# Designing a nanobody against a Pandoraea cupin

An aspartate stands on a strand of the target, a cupin from Pandoraea, bringing a negative charge to a surface it shares with phenylalanine and methionine. The binder is a nanobody, whose recognition loops are CDR1, CDR2 and CDR3.

Target sequence: MTASSTPSLITFAPAQAGEAIFDHPAEARRVSGNPQRVTRPFYTDALGEFDCGEWTCEPGAWCIAFGPHRQEYFSIIEGRIRISDLEGNASEFGPGDACVIPAGFEGVFEVVEPVRKHFVMFERKAT

Starting nanobody: QVQLQESGGGLVQAGGSLRLSCAASGTTSSIGVMGWYRQAPGKEREFVATINFNGYTYYADSVKGRFTISRDNAKNTVYLQMNSLKPEDTAVYYCAVRLFLVFDYWYWGQGTQVTVSS

Numbering runs sequentially along each chain, without an antibody scheme. All structures here, and all gains, losses and ties, are computed rather than measured.

The aspartate is the target's D51. It forms a salt bridge with the binder's R98 and touches F100, L101 and F103, also in CDR3. CDR2 lies along target residues P41 to A46.

## 1. T50Y and Y56T

What happens when tyrosine and threonine trade places in CDR2? Predicted affinity falls. The binder's T50 only grazes the target's A46, while its Y56 rests on the target's P7. The variant has no reliable pose, so crowding at 50 cannot be told apart from lost packing at 56. The starting design stays.

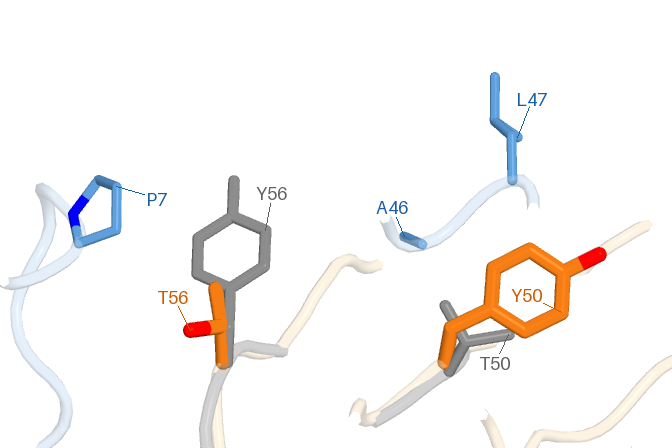
T50Y and Y56T laid onto the earlier pose near target P7, A46 and L47, with old side chains gray, new ones orange and target residues blue. In every panel, a dashed line is a polar contact in that particular model; only those that persist from model to model count as bonds in the text.

## 2. F53H

How does histidine fare at this CDR2 position? The predicted effect is negative, and the mutation is dropped. The binder's F53 lies against the target's G18 and P41 through T44. With histidine the complex cannot be placed with confidence; a smaller, more polar ring probably suits this patch less well.

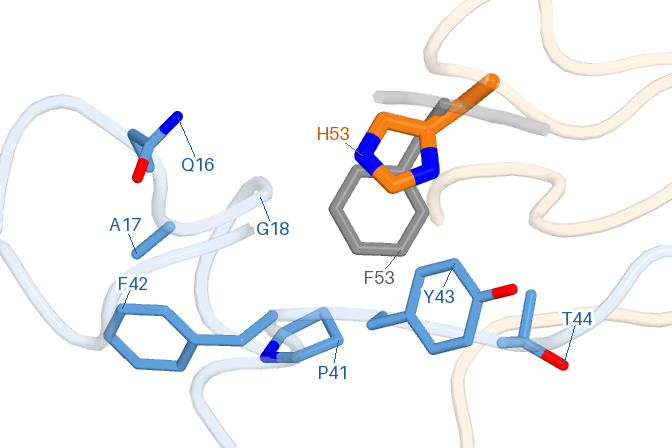
F53H with target G18 and P41 through T44.

## 3. F53Y

And tyrosine at the same position? It is predicted to be severely damaging, so F53 stays. Tyrosine adds only a hydroxyl, yet no dependable pose emerges. The target surface around G18 and F42 may offer that group neither room nor a partner.

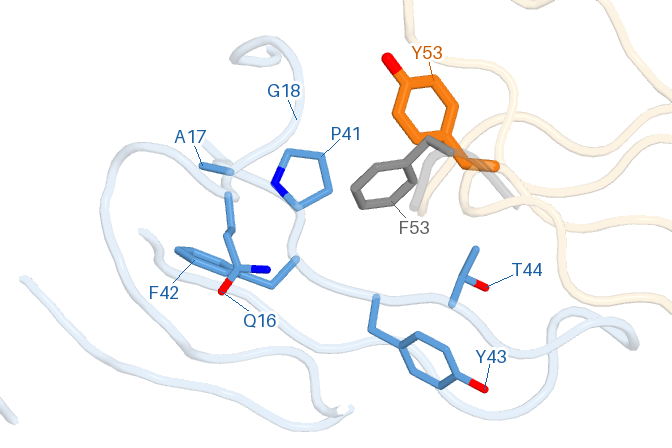
F53Y with target G18 and P41 through T44.

## 4. T50Y, N52E and F100Y

What do these changes to CDR2 and CDR3 do together? Predicted affinity falls steeply, and none is kept. The binder's N52 hydrogen-bonds to the backbone of target T44, and its F100 nestles among target residues including I21, P41, C52 and F119. The variant's placement is uncertain, and no single mutation can be blamed.

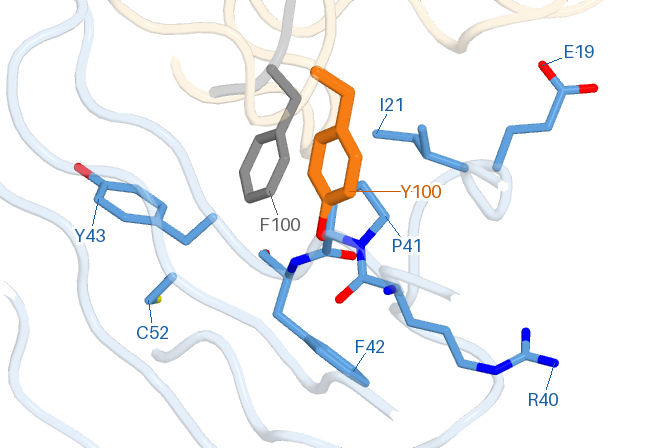
F100Y laid onto the earlier pose near target I21, P41, F42 and C52.

## 5. G32R

What follows from arginine in CDR1? The predicted effect is strongly negative, so glycine stays. The binder's G32 just brushes the target's T44, and with arginine no convincing pose is found. A long, charged side chain plausibly cannot fit there.

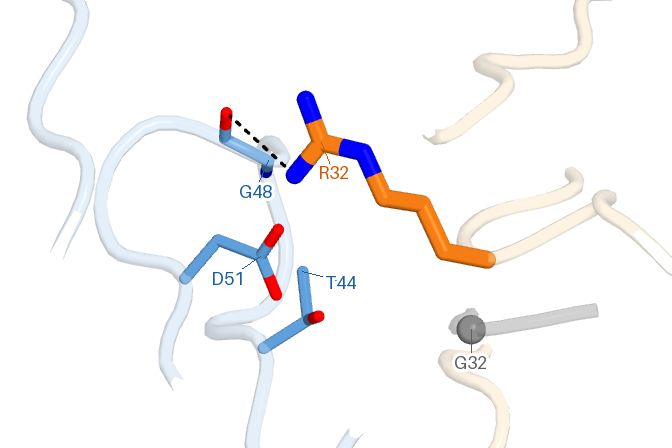
G32R with target T44, G48 and D51.

## 6. N52V

What does valine do at this CDR2 position? Predicted affinity falls, and the variant is set aside. Its pose is unresolved, but valine's branched, nonpolar side chain cannot make a hydrogen bond like the one from the binder's N52 to the target's T44 backbone, a likely cost.

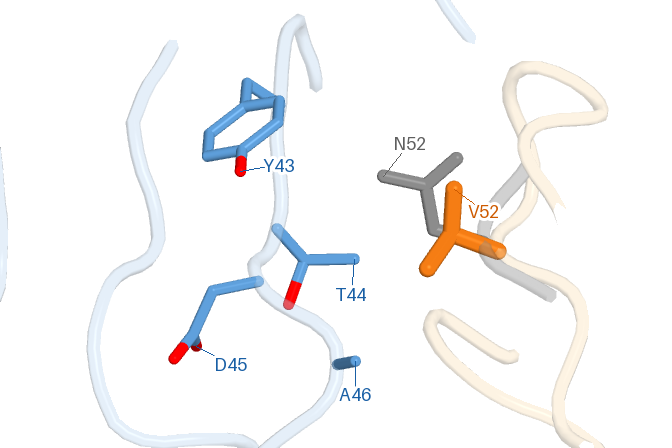
N52V with target Y43, T44, D45 and A46.

## 7. D104R

What comes of reversing a charge in CDR3? The mutation is predicted to be advantageous. The binder's D104 has no lasting contact with the target, whereas R104 lies against the target's E123 and forms a salt bridge with it. Matching this acidic region with a positive charge probably explains the gain. This variant becomes the best design so far.

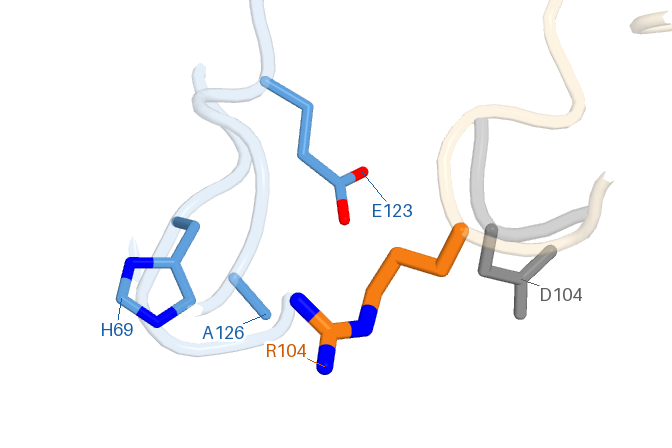
D104R with target H69, E123 and A126.

## 8. F100K

How does lysine perform elsewhere in CDR3? Predicted affinity falls sharply, and F100 is retained. The binder's ring touches the target's D51, but also the nonpolar I21, P41 and F119. Lysine yields no trustworthy pose, suggesting that a nearby acid cannot compensate for putting charge in a largely hydrophobic site.

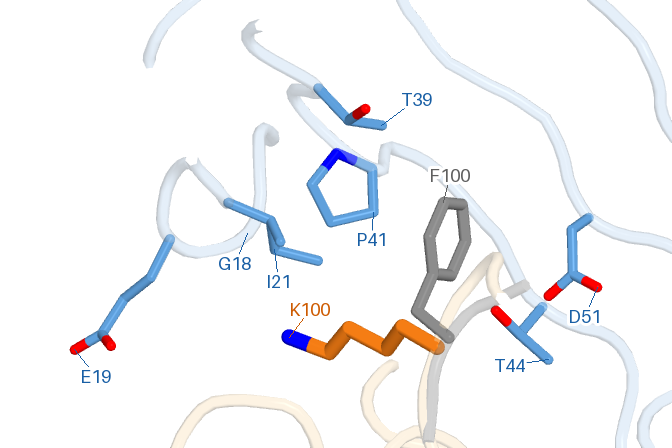
F100K with target I21, T39, P41, T44 and D51.

## 9. Y56M

What changes with methionine in CDR2? It is predicted to be tolerated, with no clear gain, so the best design so far stands. There the binder's Y56 contacts the target's P7, I10 and Y43 and hydrogen-bonds to the S8 backbone. Methionine keeps the packing and loses the bond, which suggests the packing matters more.

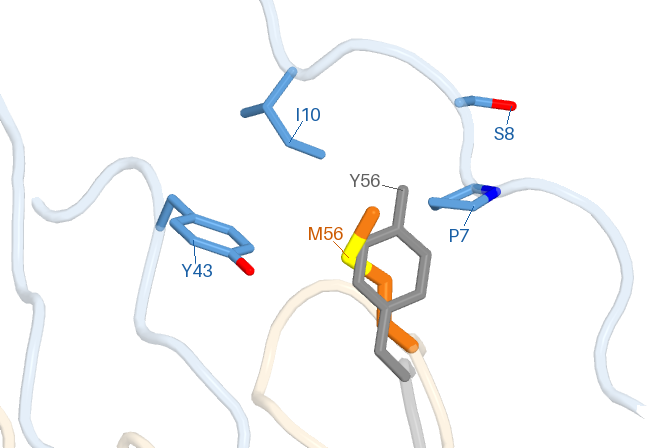
Y56M with target P7, S8, I10 and Y43.

## 10. S30K and L101Y

What is the result of longer side chains in CDR1 and CDR3? The predicted effect is negative, and both are discarded. The binder's K30 adds target P41 to its I21 contact. Its Y101 keeps leucine's backbone bond to target D51 and packing on F119 and M121, while reaching T39 and W55 and hydrogen-bonding to E72 and K117.

However, the pose shifts. The binder's F103 leaves target E49 and D51, and its R104 approaches the like-charged target R70. These disruptions may outweigh the new contacts.

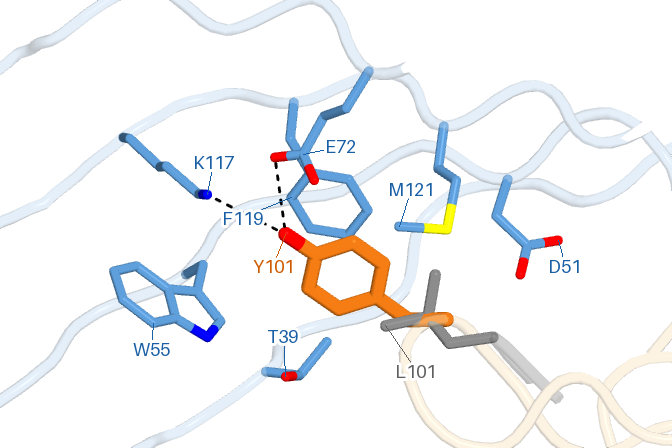
L101Y with target D51, W55, E72, K117, F119 and M121.

## 11. S30L

What about leucine alone in CDR1? Predicted affinity holds about level, and serine stays. The binder's residue 30 exchanges contact with target I21 for contact with P41, apparently an even trade.

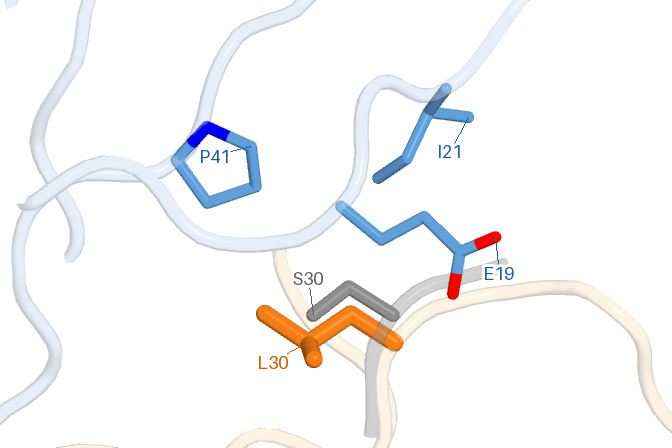
S30L with target E19, I21 and P41.

## 12. N54R, Y56N and F100Y

How does this combination across CDR2 and CDR3 fare? It is predicted to be damaging and is not adopted. The binder's R54 gains a hydrogen bond to the target's Q16 backbone but loses packing on Y43. Its N56 only skims target P7 and Y43, and its Y100 bonds to the target's C52 backbone while giving up T44. Lost packing could explain the result, though the mutations' shares are unknown.

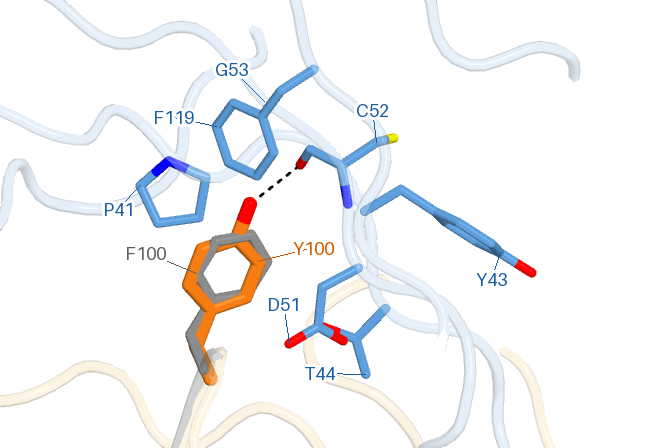
F100Y with target P41, T44, D51, C52 and F119.

## 13. N52S

What does serine bring to CDR2? Predicted affinity rises, making this the best design so far. The binder's S52 retains asparagine's packing and backbone hydrogen bond at target T44. The binder's N54 now bonds to that backbone too, although it loses target I10. Serine may let the loop settle closer while supplying the polar group valine lacks.

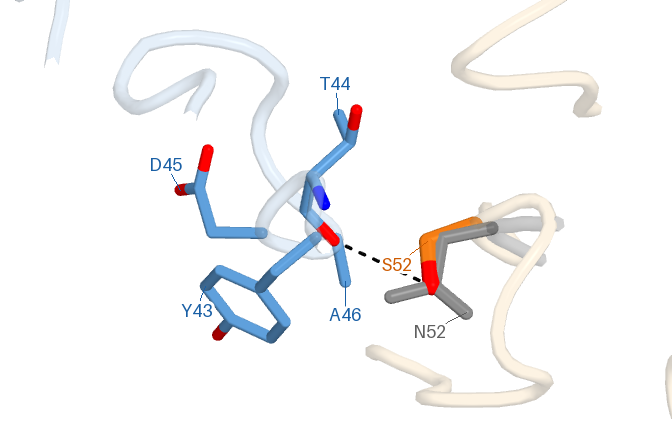
N52S with target Y43, T44, D45 and A46.

## 14. F103I

What happens with isoleucine in CDR3? The predicted effect is negative, so F103 remains. The binder's phenylalanine spans the target's G48, E49, D51, M121 and E123, whereas isoleucine reaches only R70 and E123. Hydrophobicity alone seems insufficient without the broad, flat ring.

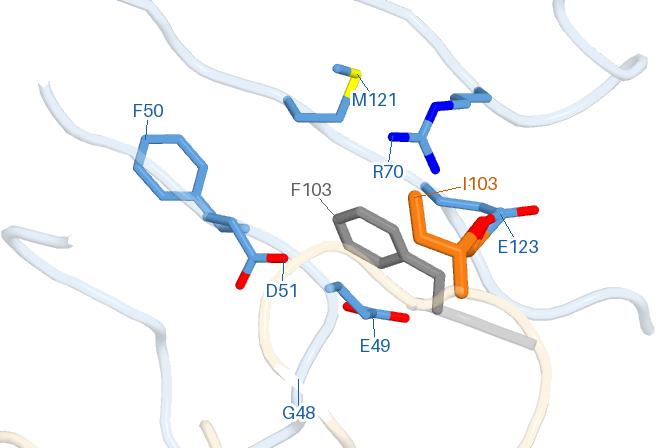
F103I with target G48, E49, D51, R70, M121 and E123.

## 15. V33L and Y56F

What do conservative changes in CDR1 and CDR2 amount to? Together they are predicted to be advantageous, and both enter the best design so far. The binder's L33 sits against target A46, which valine only grazes. Its F56 keeps target P7, I10 and Y43 but drops the S8 hydrogen bond, as methionine does. Closer nonpolar packing is a plausible cause, but neither mutation is tested alone.

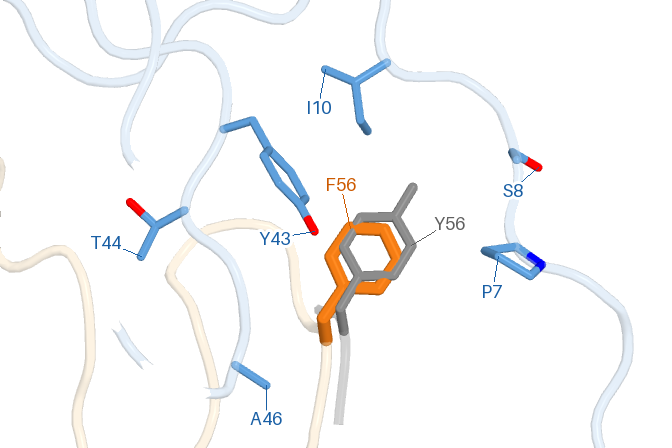
Y56F with target P7, S8, I10 and Y43.

## 16. R98L and F103R

What if an arginine moves along CDR3? Predicted affinity falls a long way, and the variant is rejected. The binder's L98 touches target G48 but cannot form the salt bridge with D51. Its R103 abandons phenylalanine's contacts and hardly meets even target R70. Both losses probably contribute.

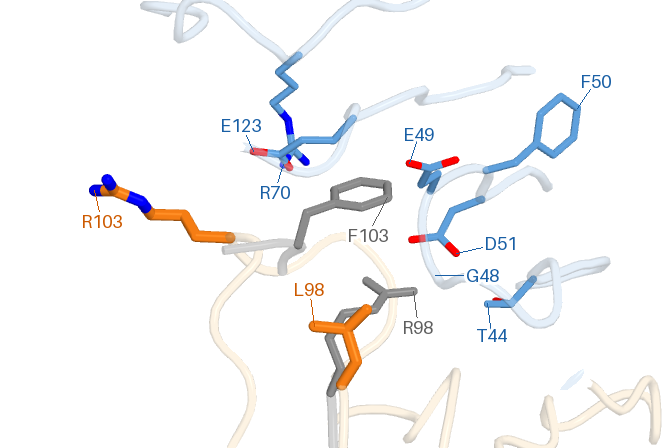
R98L and F103R with target G48, E49, D51, R70 and E123.

## 17. F103Q and R104S

How do neutral polar residues fare in CDR3? The pair is predicted to be damaging, and neither is kept. The binder's Q103 retains only target E123 from the ring's footprint, and its S104 loses the salt bridge to that glutamate. This agrees with the earlier single mutations at both positions.

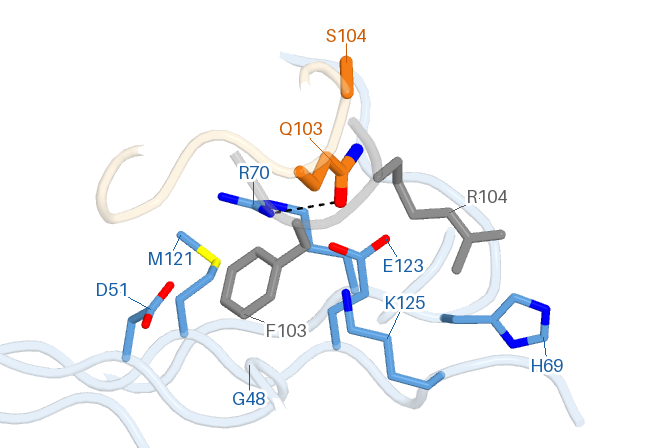
F103Q and R104S with target G48, D51, M121 and E123.

## 18. T28I, G32A and Y58E

What is the joint effect of these CDR1 and CDR2 mutations? The predicted effect is positive, and all are carried forward. The binder's A32 presses a methyl group against target T44, where arginine is probably too large. Its E58 adds target A46 to tyrosine's L47 contact, while I28, like threonine, makes no persistent contact. Elsewhere, the binder's S29 gains target I21, and its R98 bonds to the target's G48 backbone. Credit cannot be assigned to any one mutation.

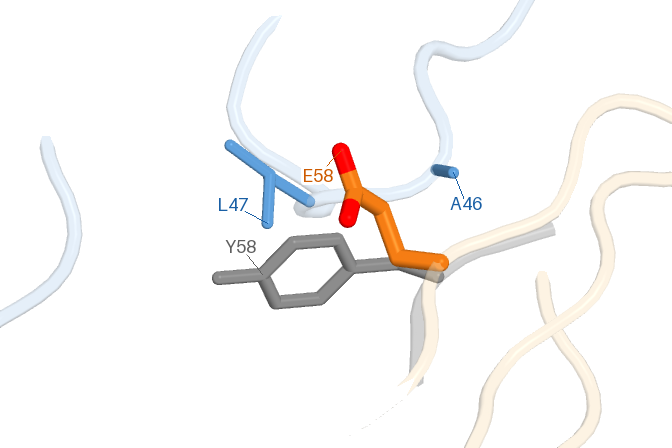
Y58E with target A46 and L47.

## What this target wants from a binder

The best design overall carries T28I, G32A, V33L, N52S, Y56F, Y58E and D104R. Its modelled interface is confident, and its predicted affinity is far above that of the start.

Final nanobody: QVQLQESGGGLVQAGGSLRLSCAASGTISSIALMGWYRQAPGKEREFVATISFNGFTEYADSVKGRFTISRDNAKNTVYLQMNSLKPEDTAVYYCAVRLFLVFRYWYWGQGTQVTVSS

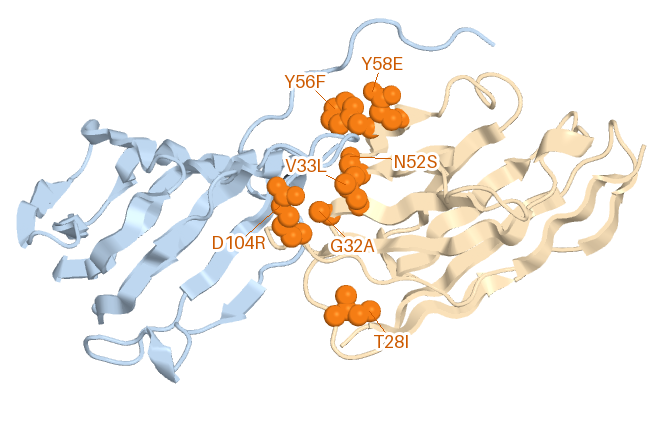
The final complex, with the target pale blue, the binder pale orange and side chains that differ from the start as orange spheres.

In CDR3, the predictions favor phenylalanine at 100, against target I21, P41 and F119, and at 103, across target G48, E49 and M121. They favor arginine at 104 for target E123, and keeping R98 for target D51. The binder's L101 adds a backbone bond to that aspartate and nonpolar contact with target F119 and M121.

In CDR2, they favor phenylalanine at 53, with small, polar S52 and N54 bonding to the target backbone around T44. Position 56 appears to need a sizeable hydrophobic side chain for target P7, I10 and Y43, with the hydroxyl optional. A32, L33 and E58 pack along target T44 to L47, though each is supported only in combination.

The predictions argue against polar rings at binder position 53, valine at 52, arginine at 32, lysine at 100 and giving up the ring at 103. They also discourage buying new hydrogen bonds at the cost of established packing.